# Mutating a nanobody against a heavy-metal-associated domain-containing protein

The target is a heavy-metal-associated domain-containing protein from Bacteroidota.

Target sequence: METQTVEVFKTNVKQKRQAKRLLNILSQQFPLCRINFDLEDCDKILRVEGNNIRHEKITALVTGHGYRCDILE

Starting nanobody, numbered sequentially: QVQLVESGGGLVQAGGSLRLSCAASGSLREVFTMGWYRQAPGKERELVAAITIDGSTNYADSVKGRFTISRDNAKNTVYLQMNSLKPEDTAVYYCNFKDYIVSPHSIRAEDYWGKGTPVTVSS

Predicted structure:
């Protein structure tokens, strides 16, 4: 049975160009997820919606590219 | 409304070649990344190859040296040349186009998927 979840992360991604690059990387790794950045928010929000998302995979990818990425409560 | 249509799949003997094509039927703004994914029965959909608008490519390790991705931006079409095919390449191949919706405050990915074209490689 599929379980739809939403994972939300605080990041330090400030520029649209940086966000677009990360979206490309994340979308290739999680091809069935809906992914967006909200850069107006002071927390520079990364939102990932999909089936059975494991937040540790997302944080590992984002931090591996040089950005902070922490799950929001 | 945008619809992606794959073609070129089918049955081929091991060692053979196939060329997949995928074209968009509607109007798309800027397609940043075009790609091919595949899914065998009982397995997750996996990346085969992707190509960005600037020509940069990303291939799965299992297909490097055998498969070549290319794109025609004027036709919104992506191609996958598959050479030296193996039985383990048997899968349904899905075309994927990624557009990015940029607003003053956010960026989101928007994906378009084809319905898939079966590829069967017999030994």
């Amino acid at each position: 049975m599929e379980t739809q979840t939403v994972e939300v992360f605080k990041t330090n991604v400030k520029q649209k160009r940086q966000a677009k690059r990360l979206l490309n990387i994340l979308s290739q790794q999680f091809p069935l997820c809906r992914i967006n950045f909200d850069l107006e928010d002071c927390d520079k929000i990364l939102r990932v919606e999909g089936n059975n998302i494991r937040h540790e995979k997302i944080t590992a990818l984002v931090t591996g590219h040089g950005y902070r990425c922490d799950i929001l409560e | 409304q945008v619809q992606l249509v794959e073609s070129g799949g089918g049955l081929v003997q091991a060692g053979g070649s196939l060329r997949l094509s995928c074209a968009a039927s509607g109007s798309l703004r800027e397609v940043f990344t075009m790609g091919w994914y595949r899914q065998a029965p009982g397995k997750e959909r996996e990346l085969v190859a992707a190509i960005t608008i600037d020509g940069s490519t990303n291939y799965a390790d299992s297909v490097k040296g055998r498969f070549t991705i290319s794109r025609d931006n004027a036709k919104n079409t992506v191609y996958l040349q598959m050479n030296s095919l193996k039985p383990e390449d048997t899968a349904v191949y899905y075309c994927n186009f990624k557009d990015y919706i940029v607003s003053p405050h956010s960026i989101r990915a928007e994906d378009y998927w084809g319905k898939g074209t079966p590829v069967t490689v017999s030994s």

All structures and effects on binding described here are computed rather than measured.

## Round 1: T to D at position 33, R to E at position 108

Both mutations introduce acidic side chains. In the starting binder, T33 in CDR1 hydrogen-bonds to target N24, and R108 in CDR3 rests against target N36.

The pair is predicted to be neutral, so the starting design remains the parent sequence. E108 forms a salt bridge with target R34, while D33 loses the hydrogen bond and only grazes target Q28. Gain and loss may cancel.

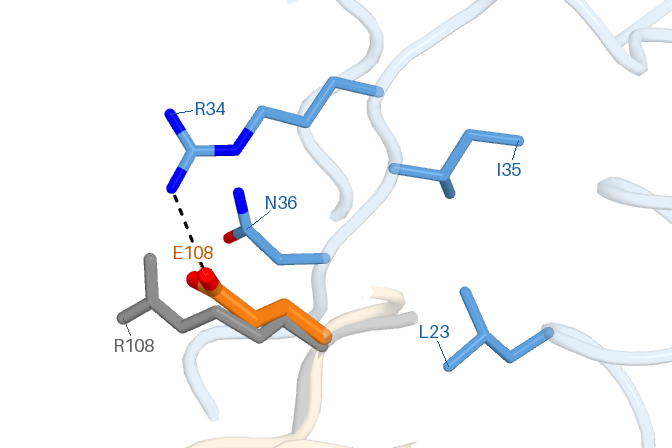
R to E at position 108, with the old side chain in gray, the new in orange, and target L23, R34, I35 and N36 in blue. Here and below, any dashes link polar atoms that lie close in one sampled model; a bond that most other predictions lack is treated as absent in the text.

## Round 2: H to K at position 105, R to K at position 108

Lysine replaces two CDR3 residues. Binder H105 pairs its backbone with target L39 and hydrogen-bonds to target E40, while R108 contacts target N36.

Affinity is expected to stay about the same, and the parent sequence is kept. The variant cannot be placed reliably on the target, so its contacts offer no explanation.

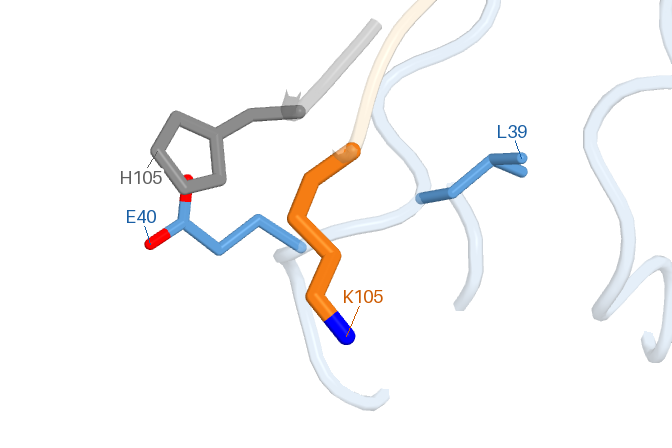
H to K at position 105, beside target L39 and E40.

## Round 3: A to S at position 50, S to W at position 106

Binder A50 in CDR2 scarcely reaches target Q28, and S106 in CDR3 only brushes target F37 and D38.

The predicted effect is neutral, and neither mutation is retained. S50 hydrogen-bonds to target Q28 and W106 lies against target D38, but these added contacts apparently contribute little.

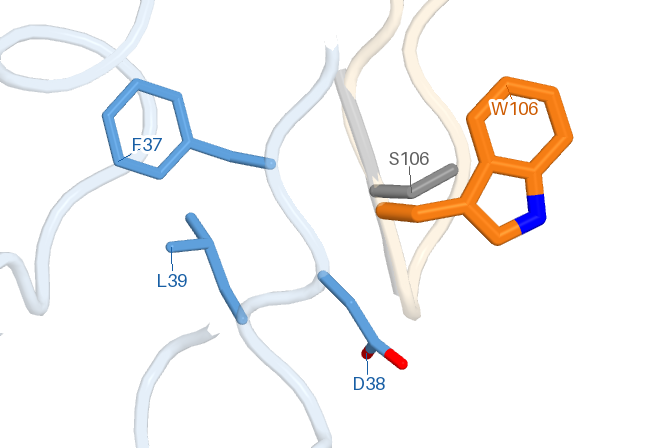
S to W at position 106, near target F37, D38 and L39.

## Round 4: K to Y at position 98, H to R at position 105, I to L at position 107

All three sites lie in CDR3. Binder K98 contacts target S27 and Q28, and H105 engages target L39 and E40. I107 sits against target K16 and L23 and pairs its backbone with target F37.

This variant is a poorer predicted binder and is discarded. No dependable bound structure emerges, and the loss cannot be assigned to any one mutation.

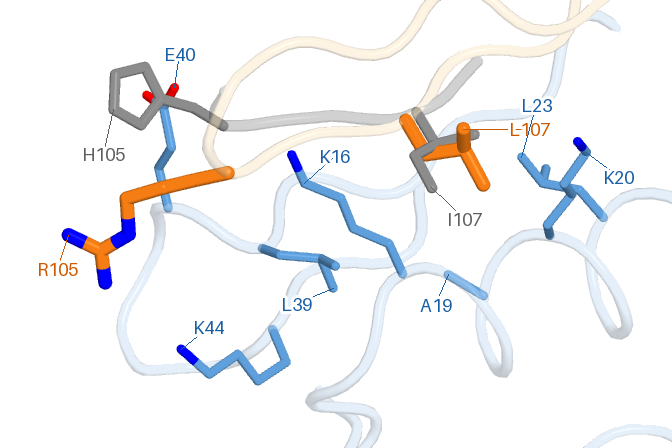
I to L at position 107 and H to R at position 105, with target K16, L23, L39 and E40.

## Round 5: S to T at position 106, I to V at position 107

Binder S106, which skims target F37 and D38, gains a methyl group. I107, which contacts target K16 and L23, loses one.

The mutations are expected to enhance affinity, and both enter the parent sequence. T106 packs against target D38. V107 keeps the backbone bond to target F37 and now meets target K16, A19 and K20. Compact, β-branched residues favor an extended backbone, which may suit pairing along the target's strand.

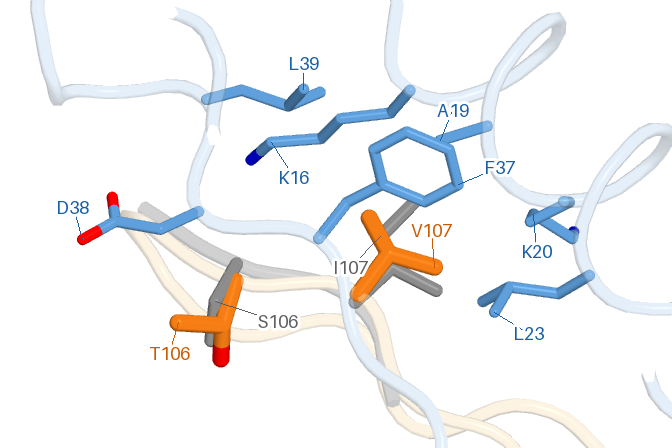
I to V at position 107 and S to T at position 106, with target K16, A19, K20, F37 and D38.

## Round 6: N to Y at position 58, T to W at position 106, V to I at position 107

Each side chain grows. Binder N58 in CDR2 lightly touches target Q28, T106 contacts target D38, and V107 meets target K16, A19, K20 and F37.

The combination is predicted to be deleterious and is dropped. Its placement on the target is uncertain. Losing the T106 and V107 pair is a plausible cause, although Y58 could also contribute.

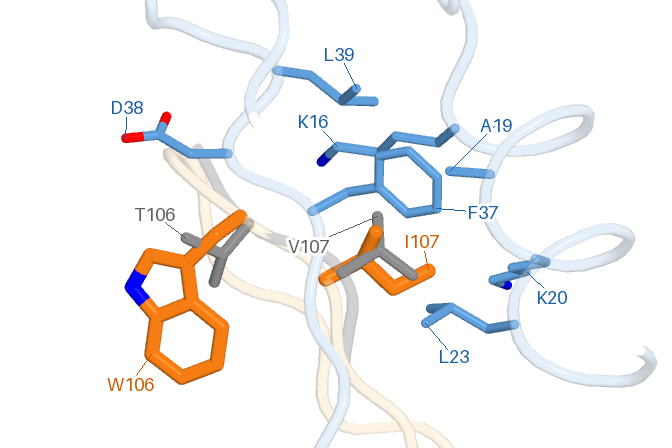
V to I at position 107 and T to W at position 106, with target K16, A19, K20, F37 and D38.

## Round 7: S to G at position 103, R to E at position 108

In the binder's CDR3, the backbone of S103 hydrogen-bonds to target K16, and R108 lies against target N36.

The result is a better predicted binder and becomes the parent sequence. G103 and E108 preserve those contacts, which therefore do not explain the gain. Glycine may ease the loop's turn, and glutamate may suit the nearby target R34, although no salt bridge appears in this structure.

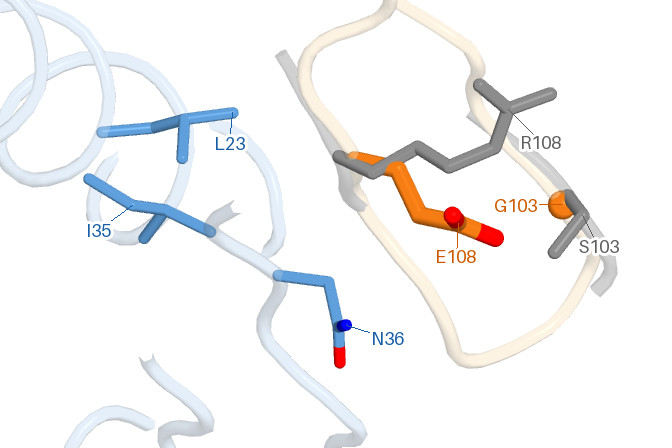
R to E at position 108 and S to G at position 103, with target L23, I35 and N36.

## Round 8: Y to F at position 100, A to V at position 109, D to N at position 111

Within CDR3, Y100 packs against target K20 and L23 and hydrogen-bonds to the K20 backbone. Binder A109 touches target L23 and pairs with the backbone of target I35, while D111 grazes target P31 and C33.

Together the mutations are predicted to be beneficial, and all are carried forward. F100 keeps the packing without the hydroxyl, V109 additionally reaches target S27, and N111 remains peripheral. Binder N58 gains a hydrogen bond to target Q28, and K98 shifts its hydrogen bond from the backbone of target P31 to that of S27. Fuller nonpolar packing against the target helix may account for the gain.

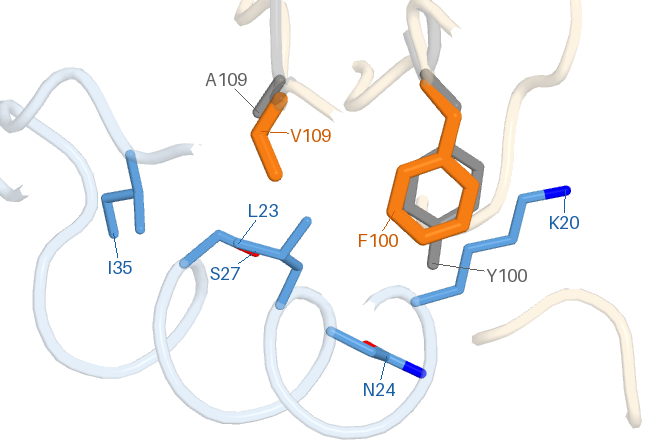
A to V at position 109 and Y to F at position 100, with target K20, L23, S27 and I35.

## Round 9: E to Q at position 30, T to D at position 106, E to Y at position 108

Binder E30 in CDR1 forms a salt bridge with target K20. T106 and E108 contact target D38 and N36, respectively.

These mutations are expected to reduce affinity and are not kept. Q30 makes no lasting contact, D106 only skims the target strand, and Y108 still meets target N36. The lost salt bridge and an acid placed near target D38 are both plausible causes.

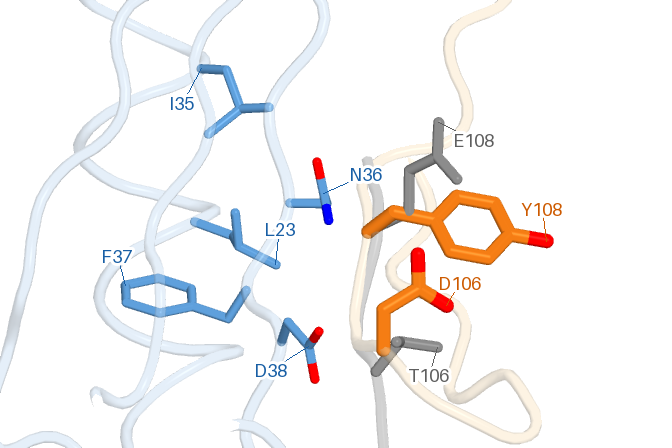
E to Y at position 108 and T to D at position 106, with target N36, F37 and D38.

## Round 10: E to Y at position 30, H to S at position 105, N to F at position 111

In the parent sequence, E30 pairs with target K20, H105 engages target L39 and E40, and N111 brushes target P31 and C33.

The variant is a far poorer predicted binder and is set aside. S105 adds a hydrogen bond to target E40 and F111 rests on target C33, but Y30 disengages and binder K98 loses its bond to target S27. These losses probably outweigh the additions.

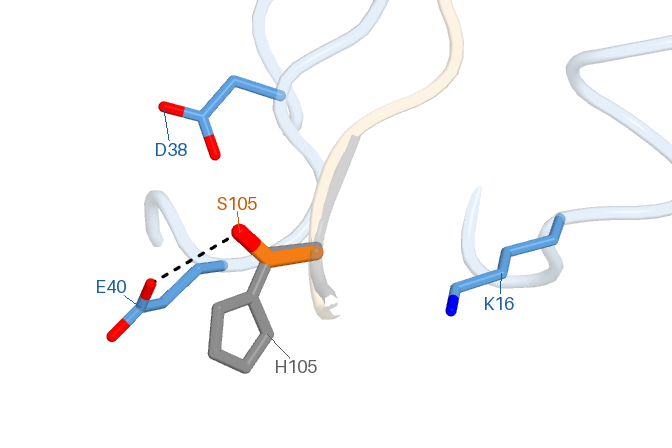
H to S at position 105, near target K16, D38 and E40.

## Round 11: F to L at position 32, N to M at position 111

Binder F32 in CDR1 lies against target N24, and N111 sits at the margin of target P31 and C33.

A strongly deleterious effect is predicted, so the parent sequence stands. L32 leaves target N24 and hardly reaches K20. M111 contacts target S27 and P31, while binder K98 again loses its bond to S27. The missing aromatic ring, crowding by methionine, or both may be responsible.

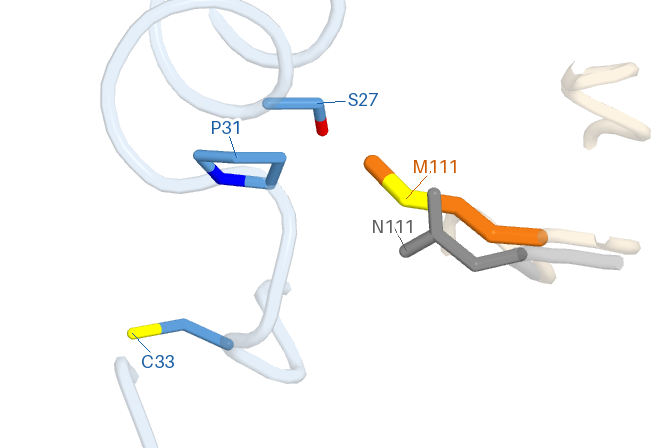
N to M at position 111, with target S27, P31 and C33.

## Round 12: K to L at position 98, H to R at position 105

Binder K98 hydrogen-bonds to the backbone of target S27 and packs against S27 and Q28. H105 adjoins target L39 and E40.

The pair is expected to reduce affinity sharply and is rejected. R105 preserves the histidine's contacts, whereas L98 retains only packing against target S27, a residue that binder V109 no longer reaches. Removal of the lysine's hydrogen-bonding amine seems the likelier cause, though it is not tested alone.

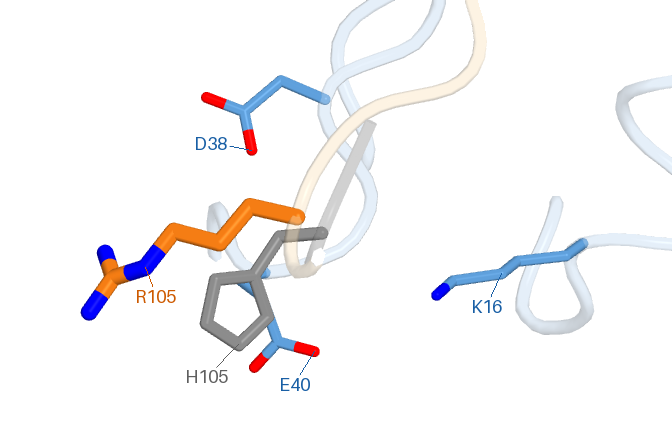
H to R at position 105, near target K16, D38 and E40.

## Round 13: T to S at position 33, T to S at position 52

Two binder threonines each lose a methyl group. T33 hydrogen-bonds to target N24, which T52 in CDR2 only just touches.

The change is predicted to be beneficial, and both serines join the parent sequence. S33 gives up the hydrogen bond and grazes target Q28, while S52 stays marginal. The contacts do not explain the improvement.

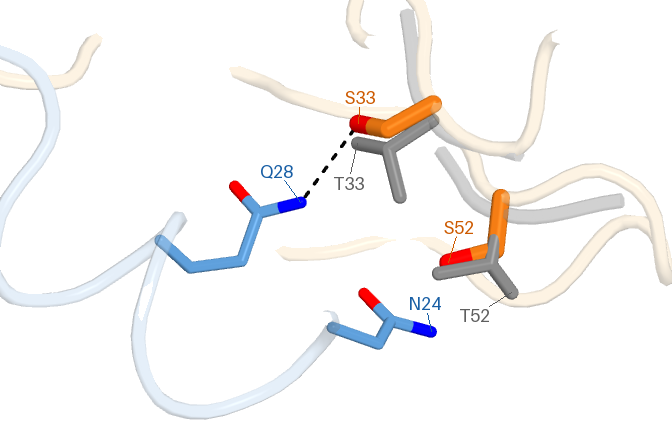
T to S at positions 33 and 52, with target N24 and Q28.

## Round 14: E to I at position 108, V to L at position 109

In the current parent sequence, E108 forms a salt bridge with target R34 and contacts N36. Binder V109 fits against target L23 and S27 and pairs with the backbone of target I35.

This is a much poorer predicted binder and is not retained. I108 cannot form the salt bridge. L109 keeps the valine's contacts, but binder K98 loses its bond to target S27 and its contact with Q28. Both the lost charge and the leucine's bulk may matter.

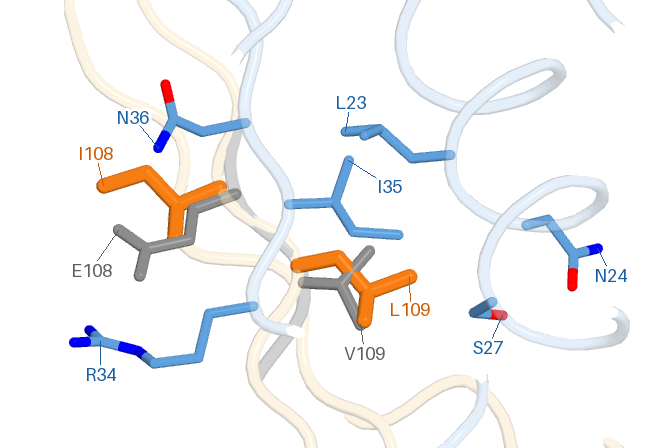
V to L at position 109 and E to I at position 108, with target L23, S27, R34 and N36.

## Round 15: P to E at position 104, V to Q at position 109

The backbone of binder P104, in CDR3, hydrogen-bonds to target K16, and V109 covers target L23 and S27.

The mutations are expected to reduce affinity, leaving the parent sequence unchanged. E104 keeps the backbone bond. Q109 turns toward target C33 and I35, and binder E108 loses its salt bridge. A polar side chain probably suits the surface around target L23 poorly, and removing proline may also loosen the loop.

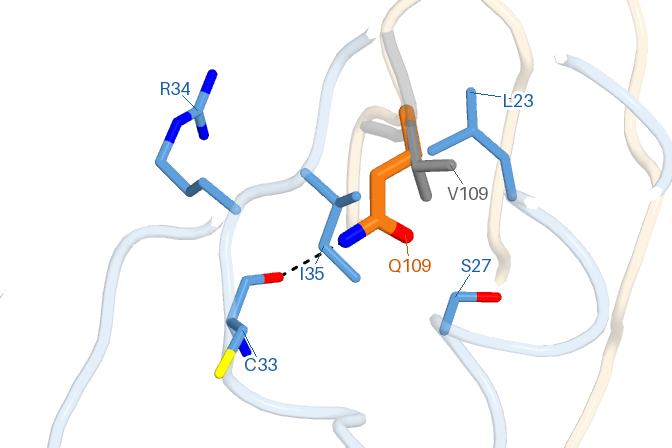
V to Q at position 109, with target L23, S27, C33 and I35.

## Round 16: S to E at position 52, I to S at position 53, H to D at position 105

In the binder's CDR2, S52 brushes target N24 and I53 has no persistent contact. H105 engages target L39 and E40.

The set is predicted to be neutral and is not adopted. E52 hydrogen-bonds to target N24, and S53 stays unengaged. D105 keeps the backbone pairing but brings negative charge close to target E40, possibly offsetting the new bond.

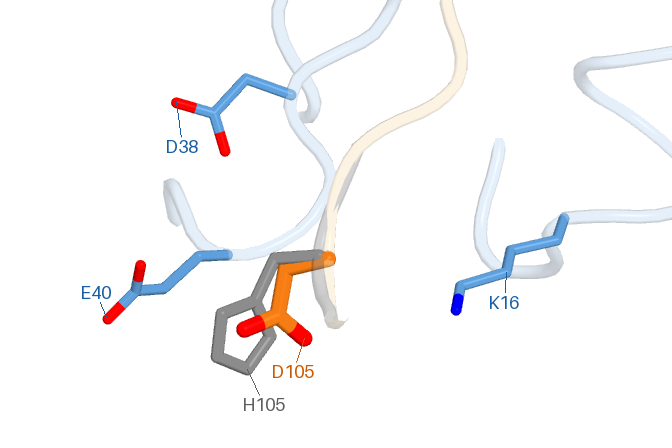
H to D at position 105, near target K16, D38 and E40.

## Round 17: S to E at position 52, H to D at position 105

The same acidic mutations are made with binder I53 intact. As before, S52 starts near target N24, and H105 against target L39 and E40.

Expected affinity is essentially unchanged, and the parent sequence stays. E52 hydrogen-bonds to target N24 and Q28, while D105 again faces the like charge of target E40. Comparison with the preceding round suggests that isoleucine and serine serve about equally at position 53.

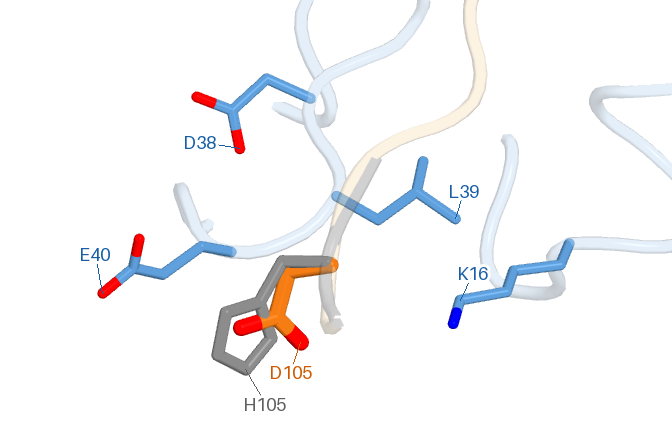
H to D at position 105, with target K16, D38, L39 and E40.

## Round 18: S to I at position 33, F to K at position 100, P to V at position 104

Binder S33 grazes target Q28, F100 lies across target K20 and L23, and the P104 backbone bonds to target K16.

The combination is predicted to be strongly deleterious and is discarded. I33 contacts target S27 and Q28, and V104 keeps the backbone bond. K100 hydrogen-bonds to target N24 but leaves L23, and binder E30 loses its salt bridge. Exchanging a ring for a positive charge beside target K20 is a likely contributor.

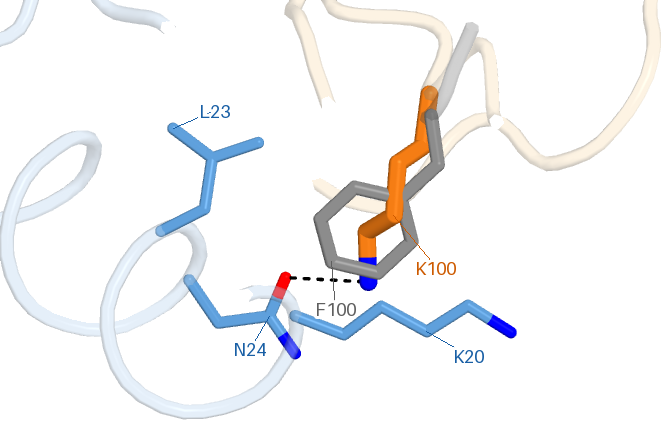
F to K at position 100, with target K20, L23 and N24.

## The resulting design and what the target favors

The best design comes from round 13 and is a far better predicted binder than the start. Its mutated residues are S33, S52, F100, G103, T106, V107, E108, V109 and N111.

Final sequence: QVQLVESGGGLVQAGGSLRLSCAASGSLREVFSMGWYRQAPGKERELVAAISIDGSTNYADSVKGRFTISRDNAKNTVYLQMNSLKPEDTAVYYCNFKDFIVGPHTVEVENYWGKGTPVTVSS

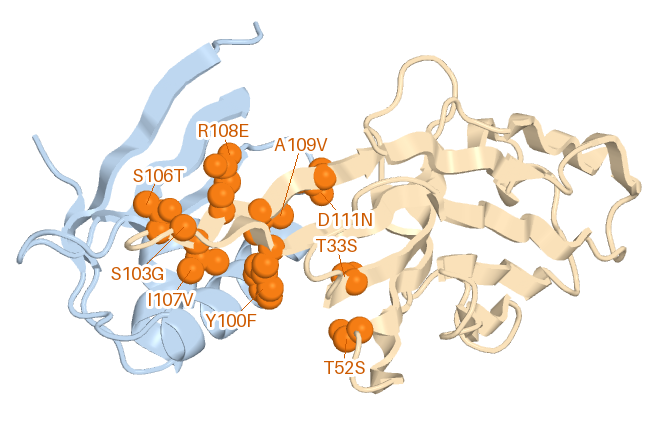
The whole final complex, with the target in pale blue, the binder in pale orange, and side chains that differ from the start as orange spheres.

The predictions favor a CDR3 that runs along the target's strand, with binder positions 105, 107 and 109 pairing with the backbones of target L39, F37 and I35. Compact, β-branched side chains suit this stretch: threonine at 106 and valine at 107 and 109. The valines and an aromatic ring at 100 cover the target helix around L23. The backbones of binder G103 and P104 hold target K16, and framework Y37, R45 and W113 meet the target loop at P31 and L32.

Around this core, the predictions favor glutamates at binder positions 30 and 108, opposite target K20 and R34. They also favor phenylalanine at 32 against target N24, lysine at 98 bonding to the target S27 backbone, and small serines at 33 and 52.

Because mutations are made in groups, individual liabilities remain inferences. The poorer predicted binders argue against removing the charges at 30, 98 and 108 or the rings at 32 and 100. They also argue against arginine at 105, longer or polar side chains at 109, and large nonpolar ones at 111.